Designing a minibinder for an M67 family peptidase

A tryptophan on a loop, flanked by charged residues, is the landmark of this site on an M67 family peptidase from Anaerolineae bacterium. A 74-residue minibinder faces it with two helices. All structures and binding outcomes here are computed predictions, and none comes from an assay.

Target sequence: MRSSRGIAVLIAEEKLEAIFEHARKAYPHECLGFLVGRFSGEGEVKDVRPARNLMEGTHDRYEMDPQDYLRLEEEIAGSGLEIVGFYHSHPDGQPCPSSFDLERAWEEYFYLIVSVRGGEEVEARLWRMERGGGGFREEEMNVGQS

Starting binder: MKSRELLRKILRAASNLDDDETAEFEVGDHTFEIRADGGELYVKDLNDPEASKEYSKQLDNIKRFYKIIRREKQ

The two are predicted to dock like this:
């Protein structure tokens, strides 16, 4: 039986690689950043932007600087793009939401979580926080060639 | 009500809110009031006061963000 349960999100390979490089450079700390694109249709990530992690130095913890969010929103205003989500890394962890992630996530946004093992081995999975506190649902990524 | 619109509008309003000030903004057909007092942010949905319980996690996140914004401003 076929079902349309999630949104397949397009992301260019070079954008995903940029996220991986950020995660490697931040190791053993969590990195954080923004996904910029469009929610319409299948969803698309057009750009990625690193952000400061205000809780750098703690395992499985991150804190977005809300001023970074507001500055990026202003920068892309009128472009037809918006902030569609966030990415962060789990050094030596899993590419899956933690209880901390669940408590801090905003509904409807995409969350790309990157496992960085030993500072080199990367794996990413994409999630979306469901409305009404239903938790994260994994979404399919369609990684394109540039 | 869309969480993305709520996040965006609350953060913008909170970034411009000095202590002892109040601001209002609309999300969909709801009007929200935010008020700063003693470094704490108070948020009320003027069209559905009981809906605040449904937004408790988002409200906690916003209160945390307000404390960050306040520290960075002065």
């Amino acid at each position: 039986m076929r079902s349309s349960r999630g949104i397949a999100v397009l992301i260019a390979e070079e954008k995903l690689e940029a996220i991986f490089e950020h995660a490697r450079k931040a190791y053993p700390h969590e990195c954080l950043g923004f996904l910029v694109g469009r929610f319409s249709g299948e969803g698309e990530v057009k750009d990625v932007r690193p952000a400061r992690n205000l809780m750098e130095g703690t395992h499985d913890r991150y804190e977005m600087d809300p001023q970074d969010y507001l500055r990026l929103e202003e920068e892309i205003a009128g472009s037809g793009l918006e902030i569609v989500g966030f990415y962060h890394s789990h050094p030596d962890g899993q590419p899956c939401p933690s209880s901390f992630d669940l408590e801090r996530a905003w509904e409807e946004y995409f969350y790309l979580i990157v496992s960085v093992r030993g500072g080199e081995e990367v794996e990413a999975r994409l999630w979306r926080m469901e409305r009404g506190g239903g938790g994260f649902r994994e979404e399919e990524m369609n990684v394109g060639q540039s | 009500m869309k969480s993305r619109e709520l996040l965006r509008k609350i953060l913008r309003a909170a970034s411009n809110l000095d202590d002892d000030e109040t601001a209002e903004f609309e999300v969909g057909d709801h009007t929200f009031e935010i008020r700063a007092d003693g470094g704490e942010l108070y948020v009320k949905d003027l069209n559905d006061p009981e809906a605040s319980k449904e937004y408790s996690k988002q409200l906690d996140n916003i209160k945390r963000f307000y404390k960050i914004i306040r520290r960075e401003k002065q």

That tryptophan is target W106. Mutations and bare position numbers refer to the binder, and other residues are the target's unless marked otherwise. Each round modifies the baseline, the best design so far, and only improvements are carried forward.

1. Problem: True or false: with S3L and I69L, the binder no longer binds as well as the starting design. Solution: False; it is predicted to bind better. In the first helix, S3L keeps its contact with E107 and its backbone hydrogen bond to E108, and now reaches R131. In the second, I69L adds Q67 to its contact with P66. Broader packing may explain the gain, and both mutations enter the baseline.

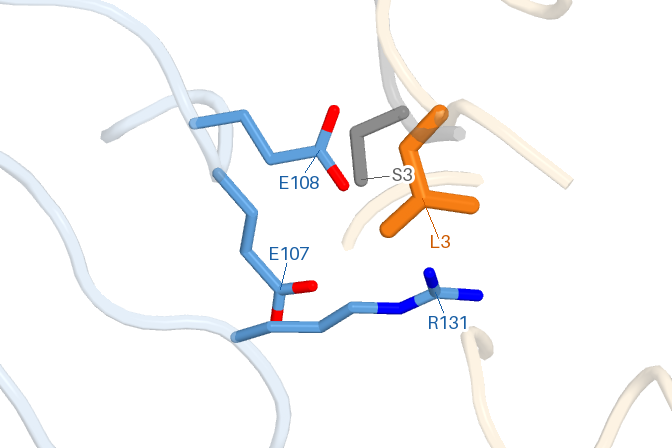
S3L near target E107, E108 and R131, with the old side chain gray, the new one orange and target residues blue. In every panel, a dashed line is a polar contact in that particular model; the discussion ignores those that don't recur across predictions.

2. Problem: Do D45S and N61L raise, lower or preserve binding? Solution: They lower predicted binding. D45S lies on a strand away from the interface. In the second helix, N61L still rests on W106 but cannot hydrogen-bond to the R104 backbone as asparagine does. Which mutation is responsible remains unclear.

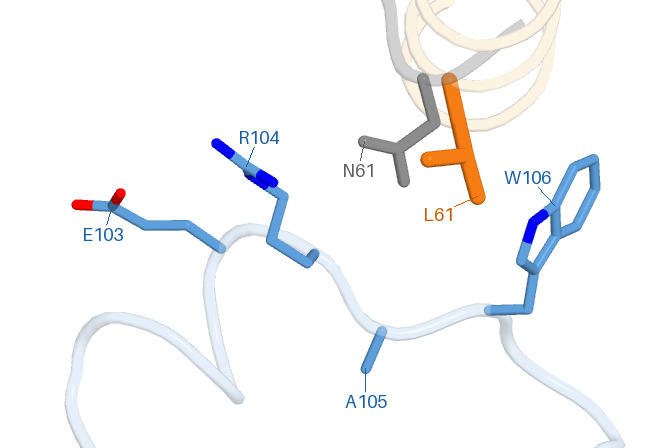
N61L beside target R104 and W106.

3. Problem: L3S and L7K would impair recognition of the target. True? Solution: True, by this prediction. Serine hydrogen-bonds to E108 but gives up packing against E107 and R131. L7K, in the first helix, gains a hydrogen bond to Y69 yet brings a charge against W106 and Y109, where a nonpolar group probably fits better.

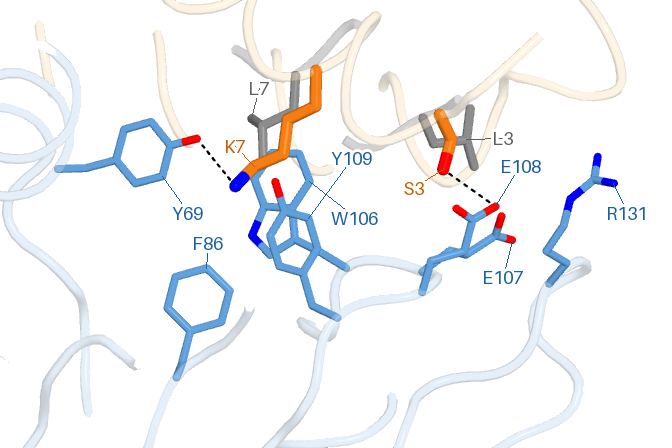
L3S and L7K with target Y69, W106, E108 and Y109.

4. Problem: Would the L7F, Q58E, N61V variant be a stronger or weaker candidate? Solution: Weaker, the model suggests. L7F trades Y109 for Y69, and N61V loses the bond to R104. In the second helix, Q58E abandons W106 and a hydrogen bond to the A105 backbone, and sets a negative charge near E107, where repulsion is plausible.

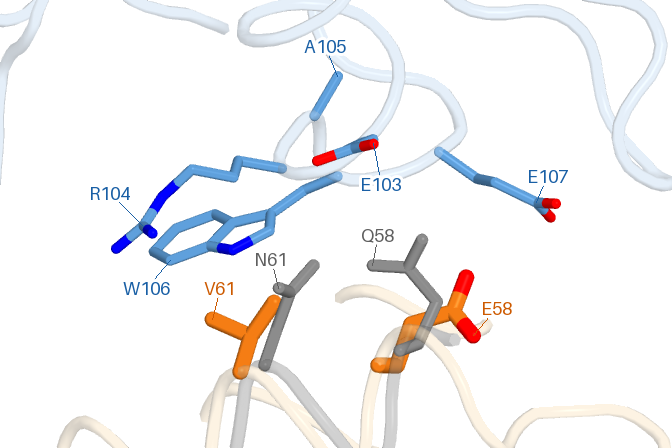
Q58E and N61V near target A105, W106 and E107.

5. Problem: Could Q58N, N61V and R71M cost the binder some grip? Solution: No, the predicted grip stays about as before. The shorter asparagine only grazes E107, valine keeps W106, and position 71 has little target contact either way. The hydrogen bonds from positions 58 and 61 to the target backbone both vanish, so neither seems essential.

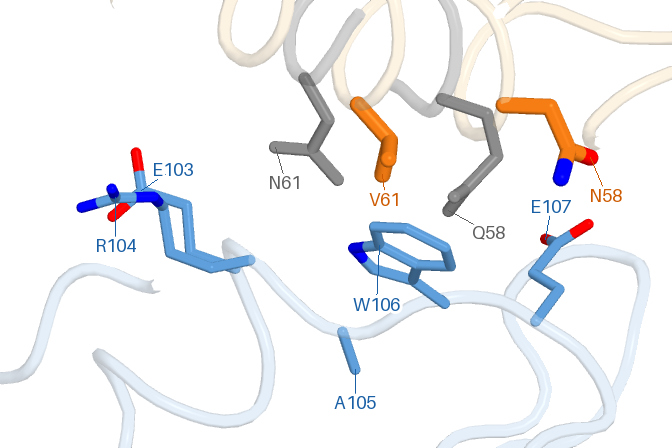
Q58N and N61V near target R104, W106 and E107.

6. Problem: True or false: with S15A, N61L and F65W, binding falls below the baseline's. Solution: False; predicted binding improves. F65W, in the second helix, keeps M64, P66 and W106 while its larger ring reaches Y69. N61L replaces its hydrogen bond with packing against R104, and S15A still just brushes L70. Fuller nonpolar coverage likely helps, though no mutation is tested alone. All three join the baseline.

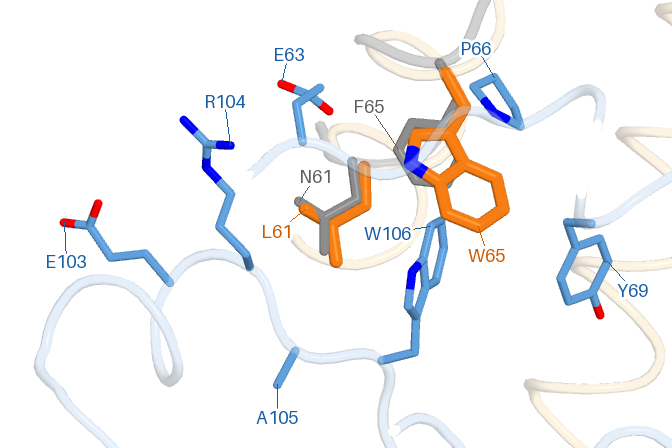
F65W and N61L among target P66, Y69, R104 and W106.

7. Problem: Do L7M, R12I and E72Q raise, lower or preserve binding? Solution: They roughly preserve it in the model. L7M retains W106 but loses Y69 and Y109, while R12I removes a salt bridge from the first helix to E73. Late in the second helix, E72Q replaces a like-charge approach to D65 with a hydrogen bond and touches Q67. Gains and losses may cancel.

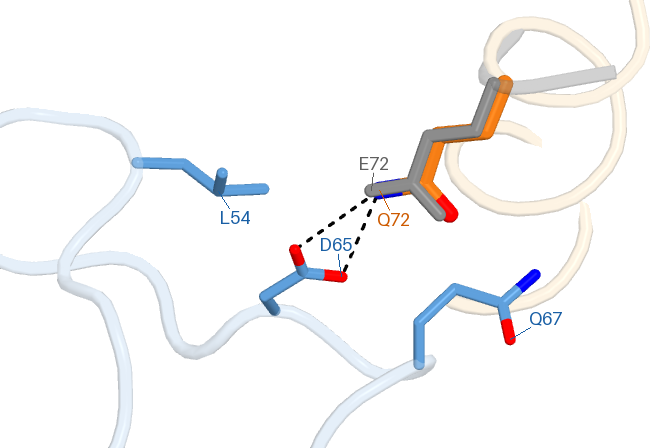
E72Q beside target D65 and Q67.

8. Problem: L3K and R8W would impair recognition. True? Solution: True, predicted recognition suffers. L3K gains a salt bridge to E107 but stops packing against E108 and R131. In the first helix, R8W leaves E73, salt bridge included, for Y69, which position 7 no longer touches. The new charge pair apparently cannot offset these losses.

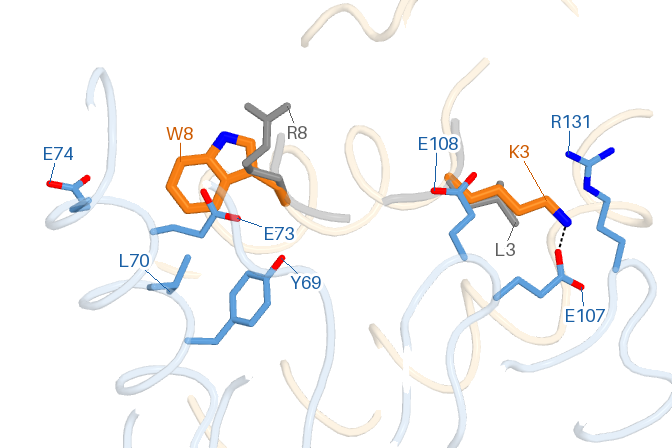
L3K and R8W with target Y69, E73, E107 and R131.

9. Problem: Would the L11E, R64H, I68V, E72L variant be stronger or weaker? Solution: Much weaker, as modelled. L11E, in the first helix, hydrogen-bonds to Y69 but puts an acid near E73. In the second, R64H exchanges a salt bridge with E63 for hydrogen bonds to E63 and R104, I68V loses E63, and E72L only skims the surface. Poorer charge matching is a likely contributor.

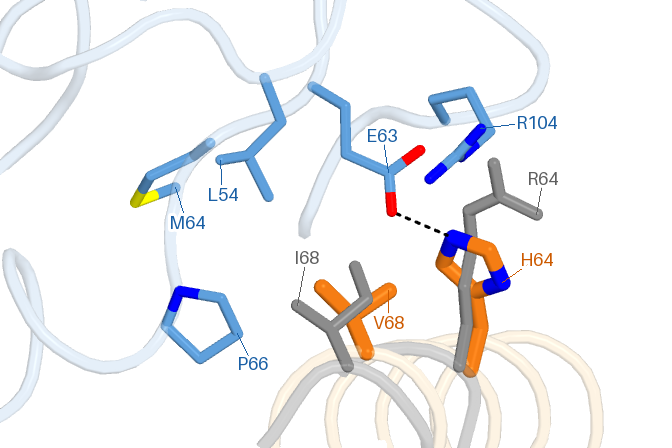
R64H and I68V near target E63, P66 and R104.

10. Problem: Could R64Q, L69I and E72N cost some grip? Solution: Yes, the computed grip loosens. Neutral glutamine forfeits the E63 salt bridge, and isoleucine keeps P66 but loses Q67 and L70. E72N removes the acid near D65, which seemingly does not compensate.

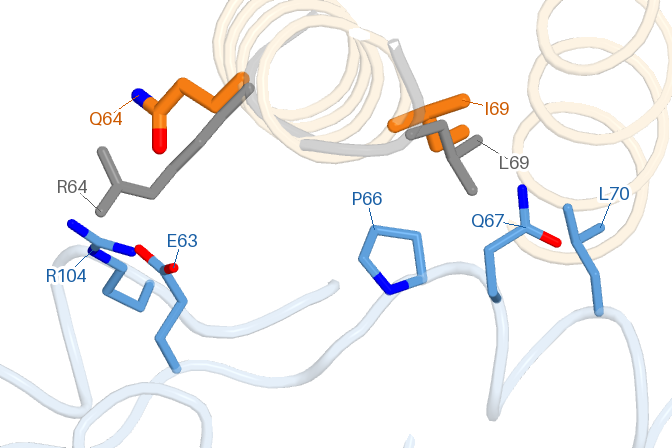
R64Q and L69I with target E63, P66, Q67 and L70.

11. Problem: True or false: with L7G, K57P and R64K, the binder falls behind the baseline. Solution: True, it is predicted to bind less well. Glycine has no side chain to fill the space between Y69, W106 and Y109. K57P loses E103 and a hydrogen bond to the L102 backbone, and proline may strain the second helix. R64K stays positive near R104 but no longer pairs with E63.

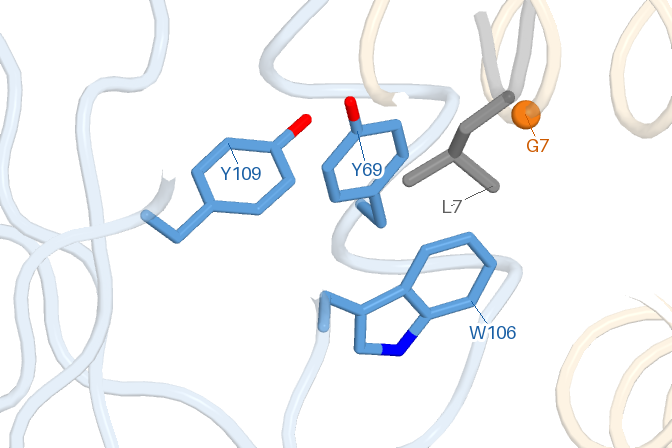
L7G beside target Y69, W106 and Y109.

12. Problem: Do L7M, R8K, R12I and F25V raise, lower or preserve binding? Solution: They raise predicted binding. This time methionine touches Y69, W106 and Y109, just as leucine does. R8K and R12I both give up salt bridges to E73, though lysine still lies against it, and F25V is on a strand outside the interface. The contacts do not explain the gain. All four enter the baseline.

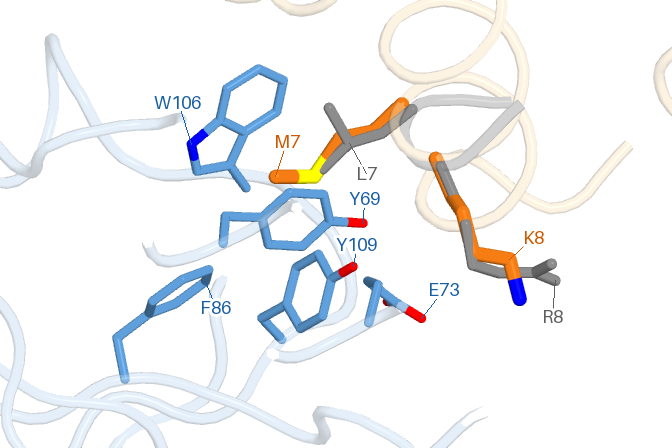
L7M and R8K with target Y69, E73, W106 and Y109.

13. Problem: Q58M, I62V, R64N and E72K would impair recognition. True? Solution: True, according to the model. Q58M and the smaller I62V both keep W106, but methionine loses E107 and the hydrogen bond to its backbone. R64N drops the E63 salt bridge. New bridges from E72K to D65 and from binder R71 to E63 seem insufficient to make up for this.

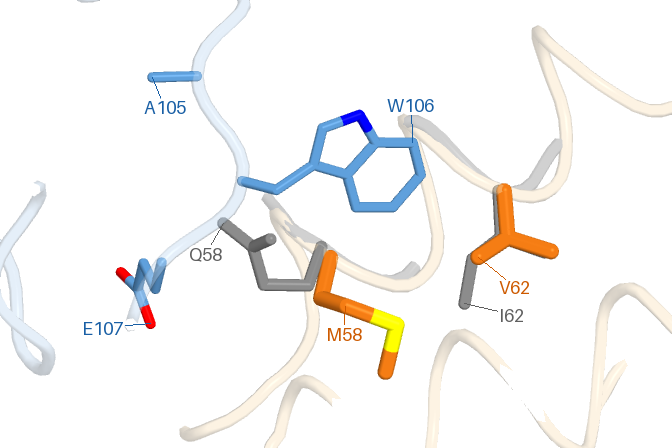
Q58M and I62V near target W106 and E107.

14. Problem: Would the K8R, L11I variant be stronger or weaker? Solution: Neither; it is predicted to be about equivalent. Arginine lies against E73 as lysine does, and isoleucine keeps Y69 while adding L70. Both mutations conserve side-chain chemistry, which may be why little changes.

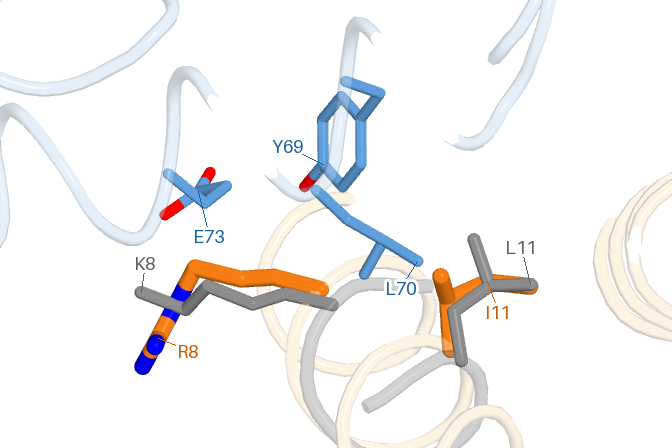
K8R and L11I beside target Y69, L70 and E73.

15. Problem: Could K2Y, K8R, L61F and R64Q cost some grip? Solution: Yes, the predicted grip loosens sharply. K2Y, on the opening loop, hardly meets the target, and K8R keeps E73. R64Q loses both E63 and R104. L61F retains R104 and W106, but its bulk may disturb the fit, since position 58 leaves W106 and position 7 leaves both tyrosines.

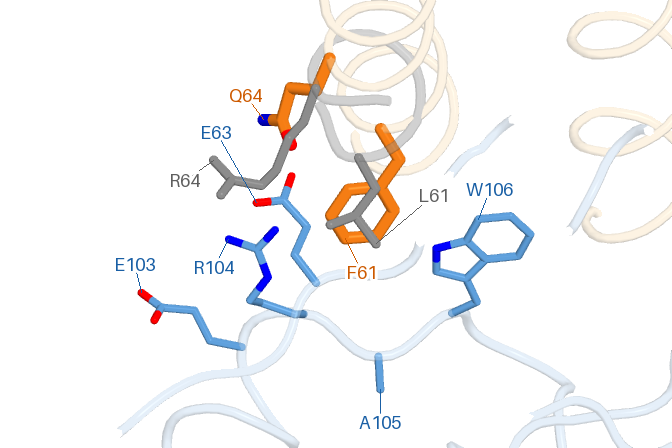
L61F and R64Q near target E63, R104 and W106.

16. Problem: True or false: with M1L and E24V, the binder no longer matches the baseline. Solution: False; predicted binding is about as good. Position 1 hydrogen-bonds to R131 through its backbone, which leucine supplies equally well. E24V sits on a strand with no steady target contact before or after.

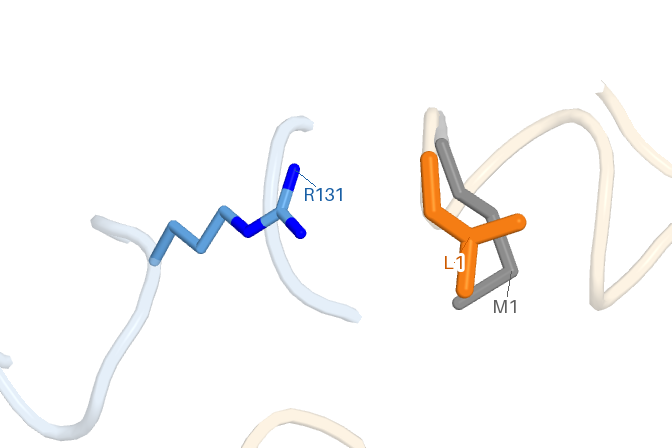
M1L beside target R131.

17. Problem: Do L3H, K8Y, L11W and Q58K raise, lower or preserve binding? Solution: They greatly lower it in the prediction. L3H hydrogen-bonds to E107 but loses E108, K8Y hydrogen-bonds to E73, and Q58K leaves W106. L11W spreads beyond Y69 to P66, L70 and W106, while position 7 loses Y69 and Y109. The added rings may crowd the first helix out of its fit.

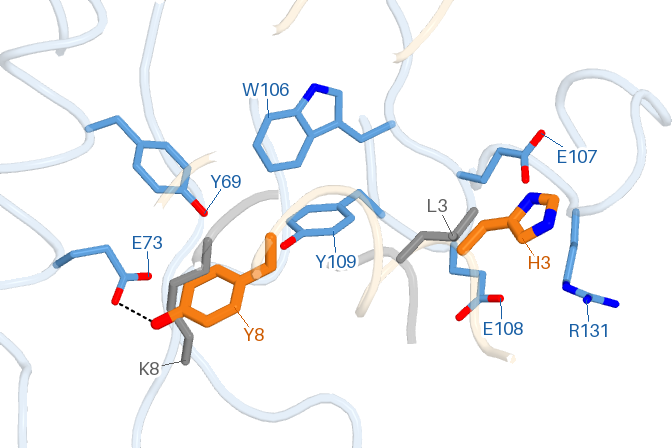
L3H and K8Y with target E73, E107, E108 and R131.

18. Problem: A15S, R64N, I68S and E72R would impair recognition. True? Solution: True, modelled recognition declines. A15S moves against L70, but R64N loses E63 and R104. I68S keeps P66 and trades packing on E63 for a hydrogen bond. E72R reaches L54, D65 and P66 while approaching the like-charged R52. The lost salt bridge and smaller nonpolar surface probably outweigh the additions.

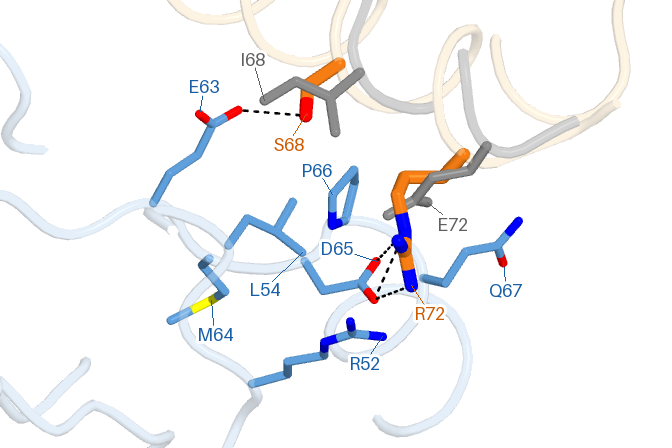
I68S and E72R near target R52, E63, D65 and P66.

19. Problem: Would the L11D, L61A variant be stronger or weaker? Solution: Far weaker, the prediction indicates. Short, charged aspartate loses Y69, while alanine leaves R104 and scarcely reaches W106. Position 7 also loses both tyrosines. Removing the two leucines likely leaves the aromatic patch poorly covered.

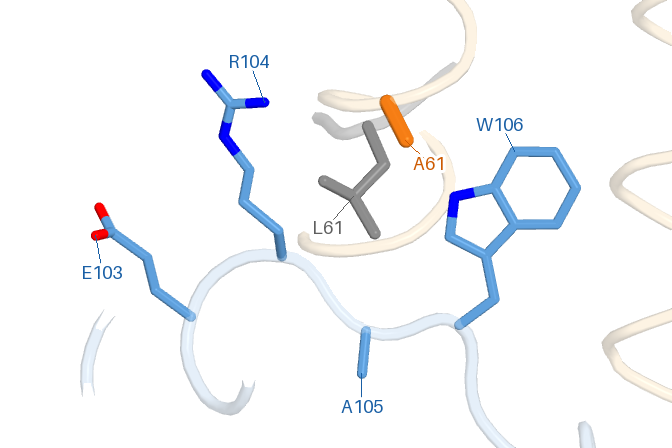
L61A beside target R104 and W106.

The best design comes from round 12 and is predicted to bind far better than the start. It carries S3L, L7M, R8K, R12I, S15A, F25V, N61L, F65W and I69L.

Final binder: MKLRELMKKILIAAANLDDDETAEVEVGDHTFEIRADGGELYVKDLNDPEASKEYSKQLDLIKRWYKILRREKQ

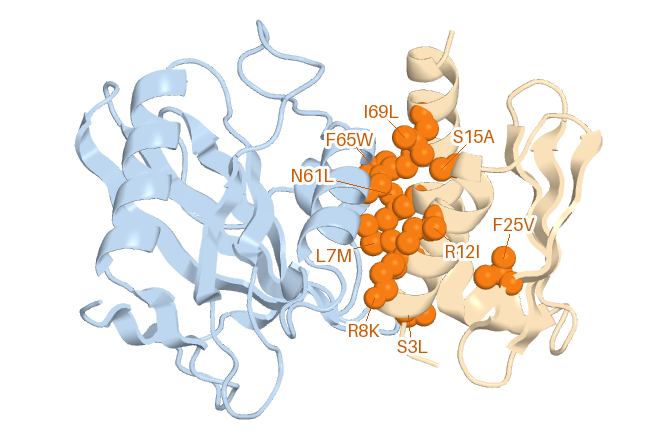
The final complex, with the target pale blue, the binder pale orange and side chains that differ from the start as orange spheres.

The predictions favor close nonpolar coverage of target W106, Y69, Y109 and P66. In the binder's first helix, that means methionine or leucine at 7 and leucine or isoleucine at 11, with leucine at 3 lying along E107, E108 and R131. In the second, they favor leucine at 61 and 69, isoleucine at 62 and 68, and tryptophan at 65.

Around this core, the favored design pairs binder R4 with target E82 and E108, and binder R64 with target E63. Every round replacing that second arginine lowers predicted binding, whereas salt bridges to E73 appear dispensable. The predictions discourage acids at 11 or 58, polar replacements at 3, lysine or glycine at 7, and aromatic rings at 7, 8, 11 or 61. Because mutations always come in groups, these preferences remain inferences.